# Side-chain replacements in a minibinder against a DUF3617 protein

Target, the DUF3617 domain-containing protein of Alteripontixanthobacter maritimus: MRYSYAVILAFALTLAACGSDPATPMDEEELLARADALVMPKAGLYNASTEMLEFDVAGLPPQQADRMKDMMSGMRGAPQSYCLTQADVEGGFKESLRRLNQKQGESCDFTAFETDGDDVDAAMSCSVPGGGTADIEMDGTVSAEQQDMVMTITTSSSMIPGGKMTMKMRTTAEYSGPCG

Starting minibinder, 70 residues: SDLLEALGEQIRAGVRRVTLFSGMDLTRPEMLRLLRTPEFRRRVERYLREVGDPDDPDEVIAELRRAVRQ

A model of the two together, with the target as the first chain:
Amino acid sequence: MRYSYAVILAFALTLAACGSDPATPMDEEELLARADALVMPKAGLYNASTEMLEFDVAGLPPQQADRMKDMMSGMRGAPQSYCLTQADVEGGFKESLRRLNQKQGESCDFTAFETDGDDVDAAMSCSVPGGGTADIEMDGTVSAEQQDMVMTITTSSSMIPGGKMTMKMRTTAEYSGPCG
Amino acid sequence: SDLLEALGEQIRAGVRRVTLFSGMDLTRPEMLRLLRTPEFRRRVERYLREVGDPDDPDEVIAELRRAVRQ
Repeated sequence: MRYSYAVILAFALTLAACGSDPATPMDEEELLARADALVMPKAGLYNASTEMLEFDVAGLPPQQADRMKDMMSGMRGAPQSYCLTQADVEGGFKESLRRLNQKQGESCDFTAFETDGDDVDAAMSCSVPGGGTADIEMDGTVSAEQQDMVMTITTSSSMIPGGKMTMKMRTTAEYSGPCG
Repeated sequence: SDLLEALGEQIRAGVRRVTLFSGMDLTRPEMLRLLRTPEFRRRVERYLREVGDPDDPDEVIAELRRAVRQ
């Protein structure tokens, strides 16, 4: 008759199964303090690549979802070199966050931001005008000479055919010398 | 179509958020290049044929690239 502890445990397991716990609000000052522990990439020449790991449209008929997944999954670009200038890095995470928070049409909050040395594990929830949401999980490494980030983006909206779309992508960048 | 438009917006959102951690726009040029590869064009052609959509693959790719650039 009483499932009080079992029900509470089941609810907690359900929340954990949905990813990071959003119970603790993260204000901007706490977020920036945690992000300040990250070593920013140094200016220089980087070799970078991007890969589309997974793609799914869960609300589509299975055959159509499989065709879309076949179209998108496993695509990989050739590595490219980019010069990261001193001006590019001087703003750091704080400037990138400021620009993100100033975008029109989106309202995003970090719901998790954890670092351990170079390791980053973060989650963000965004709402858009019209009632849609995007839930973003970010997992990877950021160091002075190397970045390797996997992002999983789940967009839910009544305006998306099938109601929900998930994409997983990976980017890597490795320092290879001074520019120029 | 509505599905391809949503796909383009999803890609753009991913690219936009990846730049948050790097402080640089490394992934947008790479994603735009990926969408122009002959391999991607073949994948788009196959998708359109298999779902019975007579759209032009080059127009589909252009629409996706526009969504990623914004």

The site was largely hydrophobic and rich in methionine. Binder helix 1 ran from target L60 and M68, past M165 and M167, to E106. The following loop set binder F21 among target F110, F113 and M149. Helix 2 lay against the target strands bearing T50 and Y82, and helix 3 against the target helix bearing R67 and M71.

All structures and binding outcomes here were computed, not measured. Each candidate was built on and compared with the baseline, the best design up to that point.

## Y47L

Y47L, in binder helix 3, was strongly disfavored by the calculation. The tyrosine had rested against target R67, M68 and M71, and with leucine no reliable pose emerged. The smaller side chain probably could not cover this helical surface as the ring had.

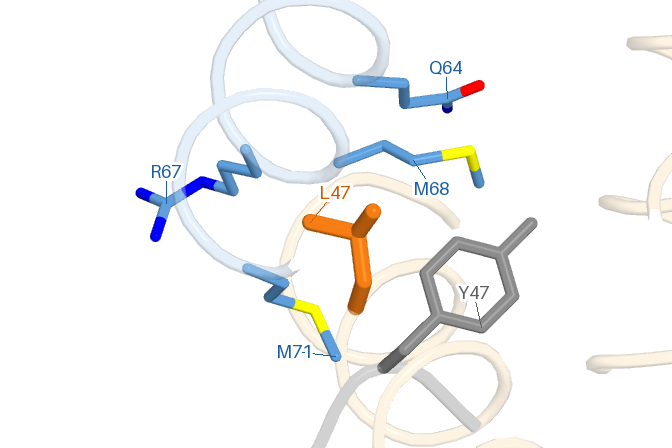
Y47L beside target R67, M68 and M71, with the old side chain gray, the new one orange and target residues blue. Throughout, dashed lines are the polar contacts of just the one model drawn; the text counts only contacts that most of the models share.

## E30L

With E30L, in helix 2, predicted affinity increased. Glutamate had touched target S49 and T50 and hydrogen-bonded to the T50 backbone. Leucine gave up that bond but kept both neighbors and added target A48 and Q80, suggesting that nonpolar coverage suited these strands better than a charge did. The replacement was carried forward.

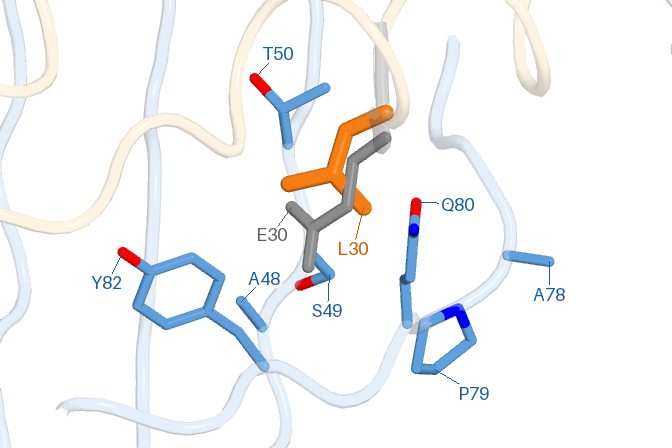
E30L with target A48, S49, T50 and Q80.

## L26A

L26A, one turn earlier in helix 2, gave a better predicted binder. Leucine had contacted target A48 and Y82, whereas alanine reached only Y82. Relief of crowding near binder L30 was possible, but the contacts did not explain the gain. The baseline now carried E30L + L26A.

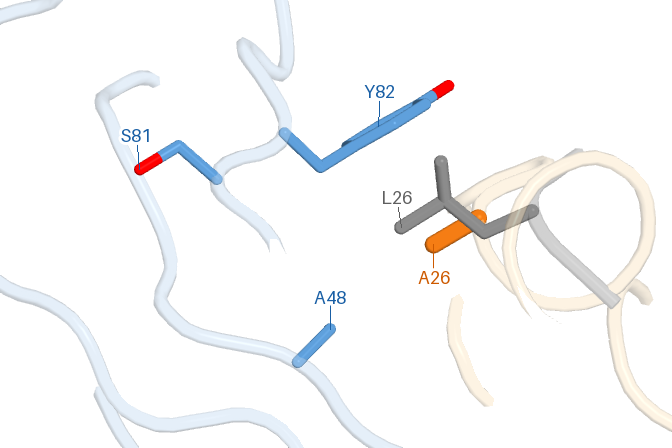
L26A near target A48, S81 and Y82.

## L3I + L7Q + L34I

The candidate L3I + L7Q + L34I underperformed badly in silico. Binder L3 had met target L60 and M68, binder L7 target F55 and M72, and binder L34 target M75, R76 and G77. The variant could not be placed with confidence. A polar glutamine in a greasy patch or β-branched isoleucines in helices might have been responsible, but their effects were not separated.

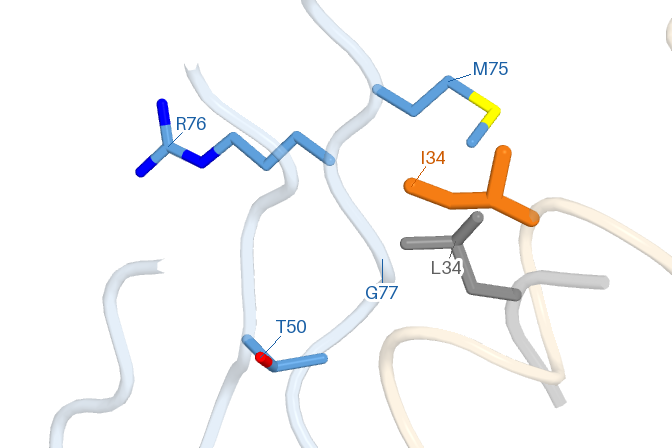
L34I near target M75, R76 and G77, with the variant laid onto the earlier design's pose.

## D2S + A6S + L7M

Predicted affinity decreased sharply with D2S + A6S + L7M, all in helix 1. Binder D2 had only grazed target M159, while A6 and L7 had lain against target I160 and against target F55 and M72, respectively. No dependable pose remained. The serines may have weakened the helix or its nonpolar face, though methionine could also have contributed.

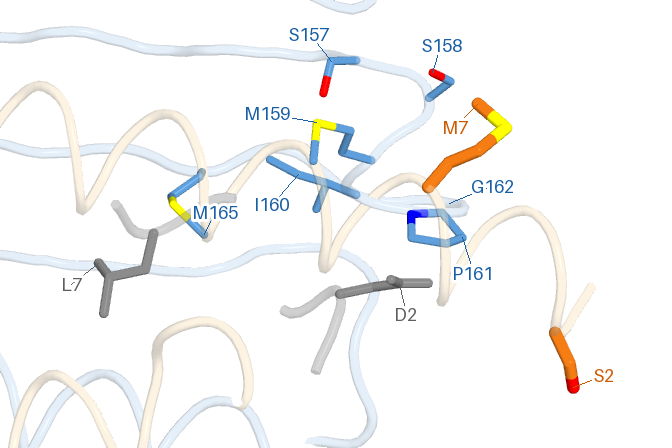
L7M and D2S near target M159, I160 and M165, with the variant superimposed on the earlier design's pose.

## L34A

L34A, in helix 2, made a far poorer predicted binder. Alanine kept none of leucine's contacts with target M75, R76 and G77. The pose shifted, and binder R16 lost its salt bridge to target E106. Leucine's bulk appeared to help seat the whole binder.

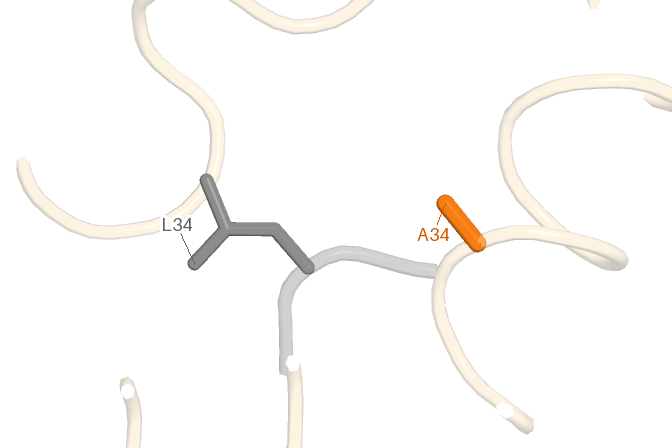
L34A with the old binder laid onto the new pose and no target residue close enough to be drawn.

## R16W + R17K + T27Q

R16W + R17K + T27Q was disfavored by the calculation. In helix 1, binder R16 had formed a salt bridge with target E106, though close to the like charge of target K103; tryptophan found no steady partner. Binder K17 preserved its own position's bridge to E106, and Q27 in helix 2 preserved the hydrogen bond to target T171. The lost bridge was a plausible cause, but was not tested alone.

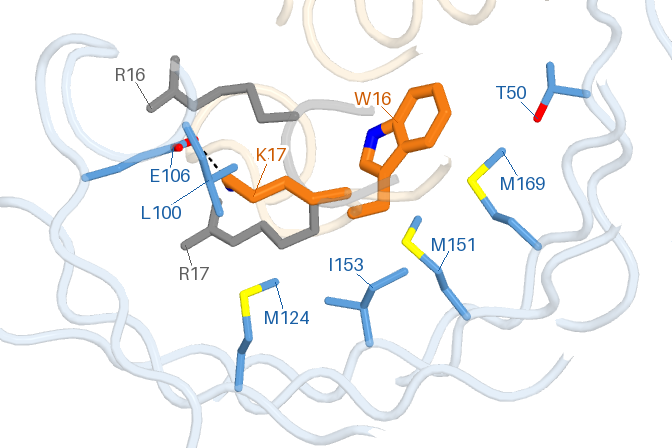
R17K and R16W with target L100, E106, M124 and M151.

## G14E

G14E, in helix 1, caused a large decrease in predicted affinity. Glycine had just brushed target M151, I153, M167 and M169, and glutamate pressed against the last three. Forcing a carboxylate into this tight, nonpolar spot probably cost more than the added contact returned.

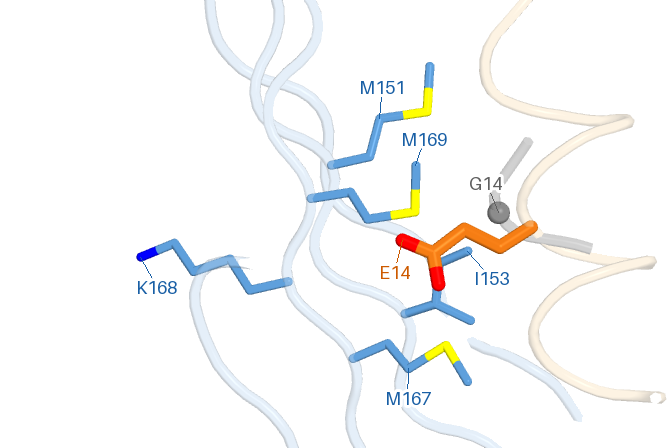
G14E facing target M151, I153, M167 and M169.

## R12Y

The calculation strongly disfavored R12Y, in helix 1. Arginine had made no persistent target contact, yet the tyrosine variant had no trustworthy pose. The contacts left this unexplained.

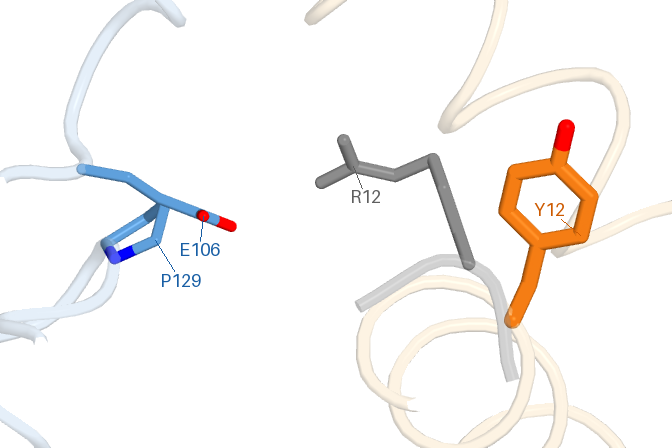
R12Y with target E106 and P129.

## E39D

E39D, in helix 3, underperformed by a wide margin in silico. Glutamate had lightly touched target G74, while the shorter aspartate had no steady contact, and binder R43 lost its hydrogen bond to the G74 backbone. These small changes hardly accounted for so large an effect.

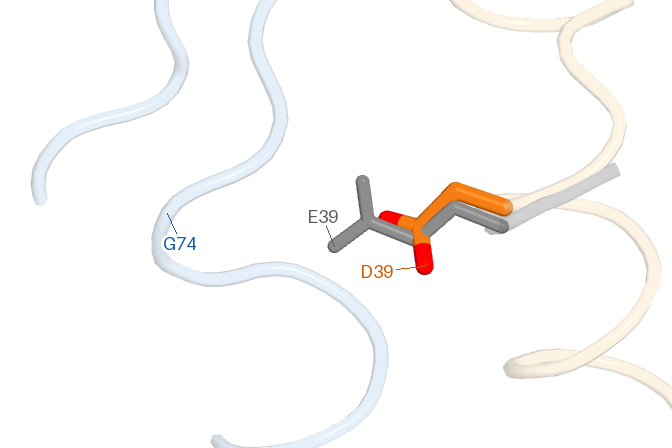
E39D near target G74.

## Y47H

Y47H yielded a much poorer predicted binder. Tyrosine's packing against target R67, M68 and M71 again gave way to an uncertain pose. Since neither leucine nor the smaller, more polar histidine ring could substitute, the position seemed to need a large aromatic side chain.

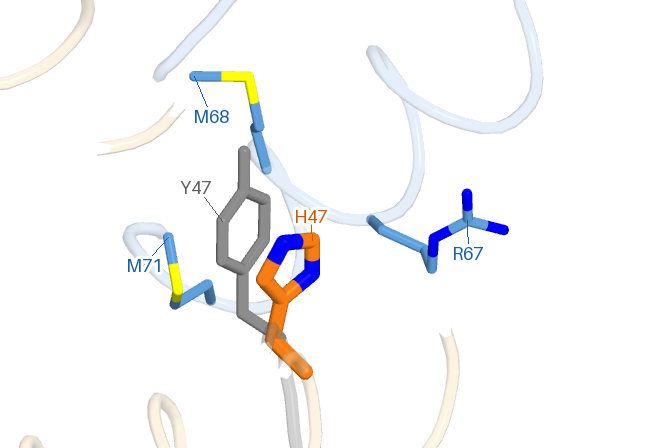
Y47H beside target R67, M68 and M71.

## R17Y + V18N + R43Y

Predicted affinity fell steeply with R17Y + V18N + R43Y. Binder Y17 traded a salt bridge with target E106 for a hydrogen bond and reached target L100, C108 and I136. Binder N18 hydrogen-bonded to target T171 but lost valine's packing there and on target M151.

In helix 3, binder R43 had hydrogen-bonded to the backbone of target D70, M71, S73 and G74. Tyrosine made none of those bonds and, in a shifted pose, lay against target V57, L60 and M68. Losing that network at the end of a target helix may have mattered, although no replacement could be singled out.

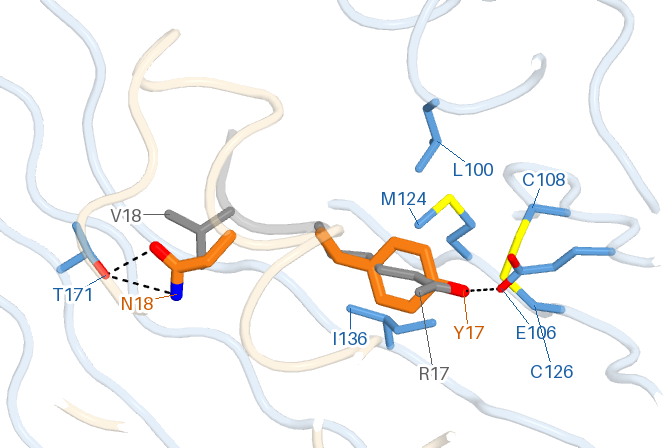
R17Y and V18N with target L100, E106, C108, I136 and T171.

## L3S

L3S, near the start of helix 1, was heavily disfavored by the calculation. Leucine had covered target L60 and M68, and with serine the binder had no convincing placement. A small polar group was presumably a poor match for this hydrophobic patch.

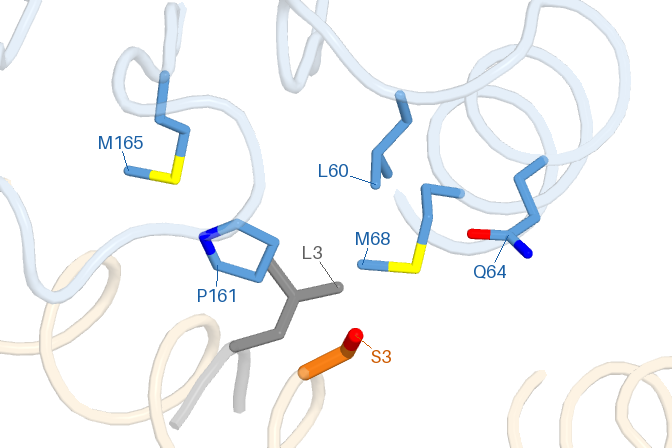
L3S near target L60, M68 and M165.

## R17I

R17I greatly underperformed in silico. Arginine had laid its aliphatic stem along target M124, C126 and M151 while pairing with target E106. Isoleucine, which gave no reliable pose, probably lacked the reach and polar tip for this mixed pocket.

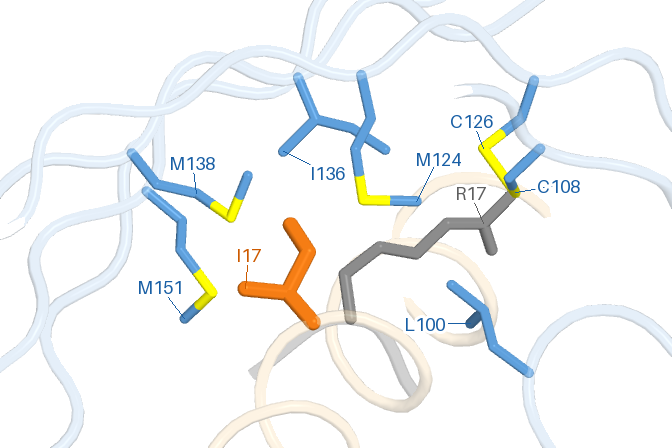
R17I with target M124, C126, I136 and M151.

## R17Y + S22P + V51T

R17Y + S22P + V51T outperformed the baseline in silico. In place of arginine's salt bridge, binder Y17 hydrogen-bonded to target E106 and nestled among target L100, C108, C126, V128, A134 and I136. In the binder loop, S22P exchanged a backbone hydrogen bond to target Q147 for packing against target M40 and F93. Binder T51, like valine before it, only skimmed target R67.

Broader hydrophobic contact at positions 17 and 22 was a reasonable explanation, but neither was isolated, and R17Y had also been part of a disfavored combination. All three replacements entered the baseline.

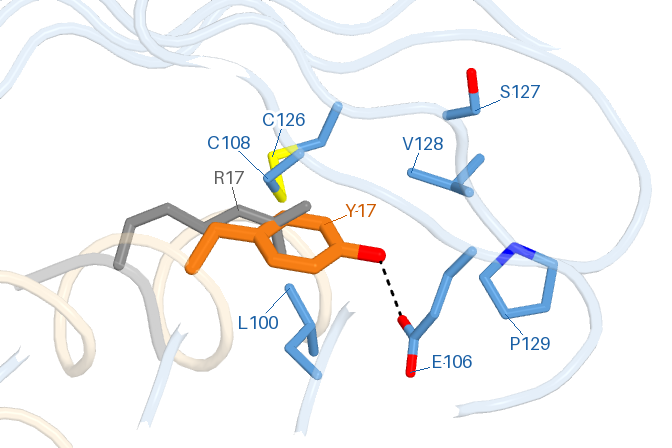
R17Y among target L100, E106, C108, C126 and V128.

## L3M

L3M left predicted affinity about unchanged. Methionine kept target L60 and M68, gained V57, and lost the I160 and M165 contacts that leucine made in this baseline. Another sizeable nonpolar side chain thus seemed acceptable, but leucine was retained.

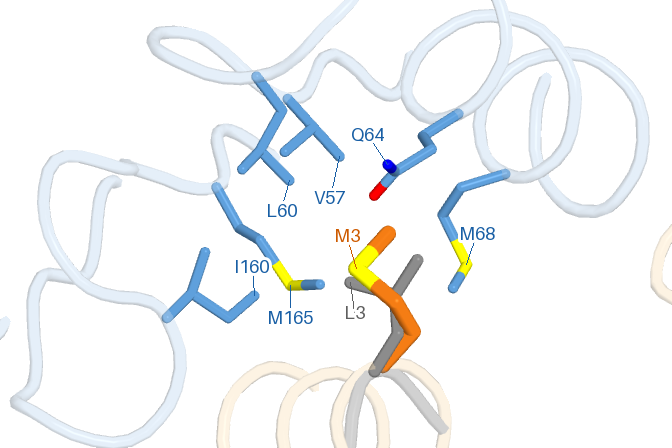
L3M with target V57, L60, M68, I160 and M165.

## E5I

E5I, in helix 1, performed about as well as the baseline in silico. Glutamate and isoleucine both leaned on target M159, suggesting that this contact depended little on charge. The replacement was not adopted.

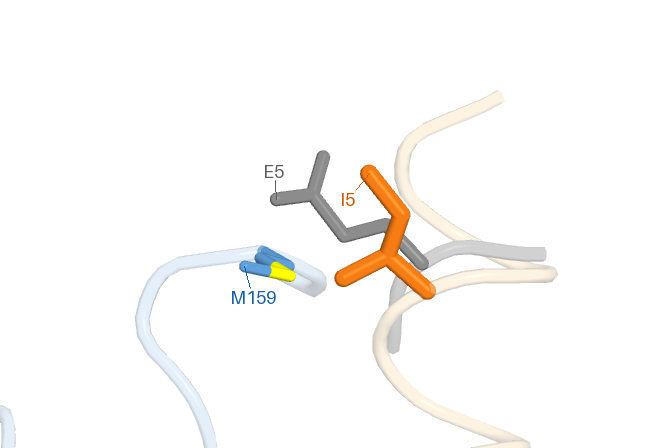
E5I beside target M159.

## Q10F

Q10F, in helix 1, was a far poorer predicted binder. Glutamine had hydrogen-bonded to target T155 and the backbone of I153. Phenylalanine still touched target T155, M165 and M167, but lost both bonds and the contact with target F55. Binder A6 also came away from target I160 and M165. The ring apparently could not replace a polar anchor.

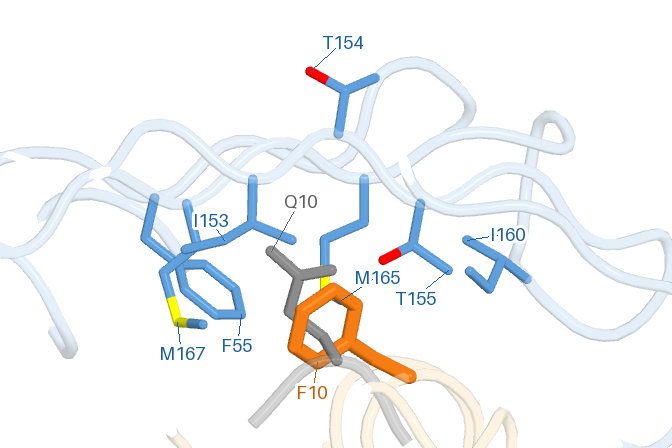
Q10F with target F55, I153, T155, M165 and M167.

## R17Y + S22P + L26A + E30L + V51T

The best design overall combined these replacements. It was a far better predicted binder than the starting design, and its interface was modelled with confidence.

Final sequence: SDLLEALGEQIRAGVRYVTLFPGMDATRPLMLRLLRTPEFRRRVERYLRETGDPDDPDEVIAELRRAVRQ

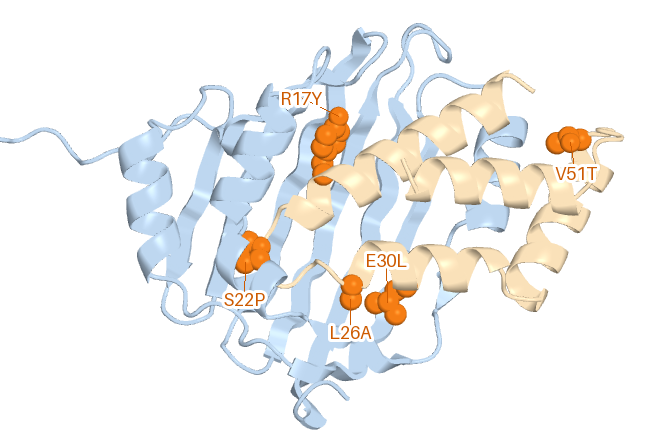
The whole final complex, with the target pale blue, the binder pale orange and side chains that differ from the start as orange spheres.

## What this target wants from a binder

The predictions favored broad hydrophobic coverage held by a few polar anchors. On binder helix 1, that meant leucine or methionine at position 3, a hydrogen-bonding glutamine at 10, and glycine over glutamate at 14. Position 17 suited a long side chain that could both pack and bond to target E106, with tyrosine favored in the company of P22 and T51.

On helix 2, the calculations preferred alanine at 26 and leucine at 30 and 34, and on helix 3 they preferred tyrosine at 47. Binder L7, V18 and F21 supplied further hydrophobic packing, R16 a salt bridge, and R43 hydrogen bonds to the target backbone, although none of these was varied alone.

The predictions argued against shrinking binder L34 or Y47, putting a small polar residue at 3 or a carboxylate at 14, and removing the polar tip at 10 or 17. They also favored keeping binder R12 and E39, where replacements were costly despite little or no direct contact with the target.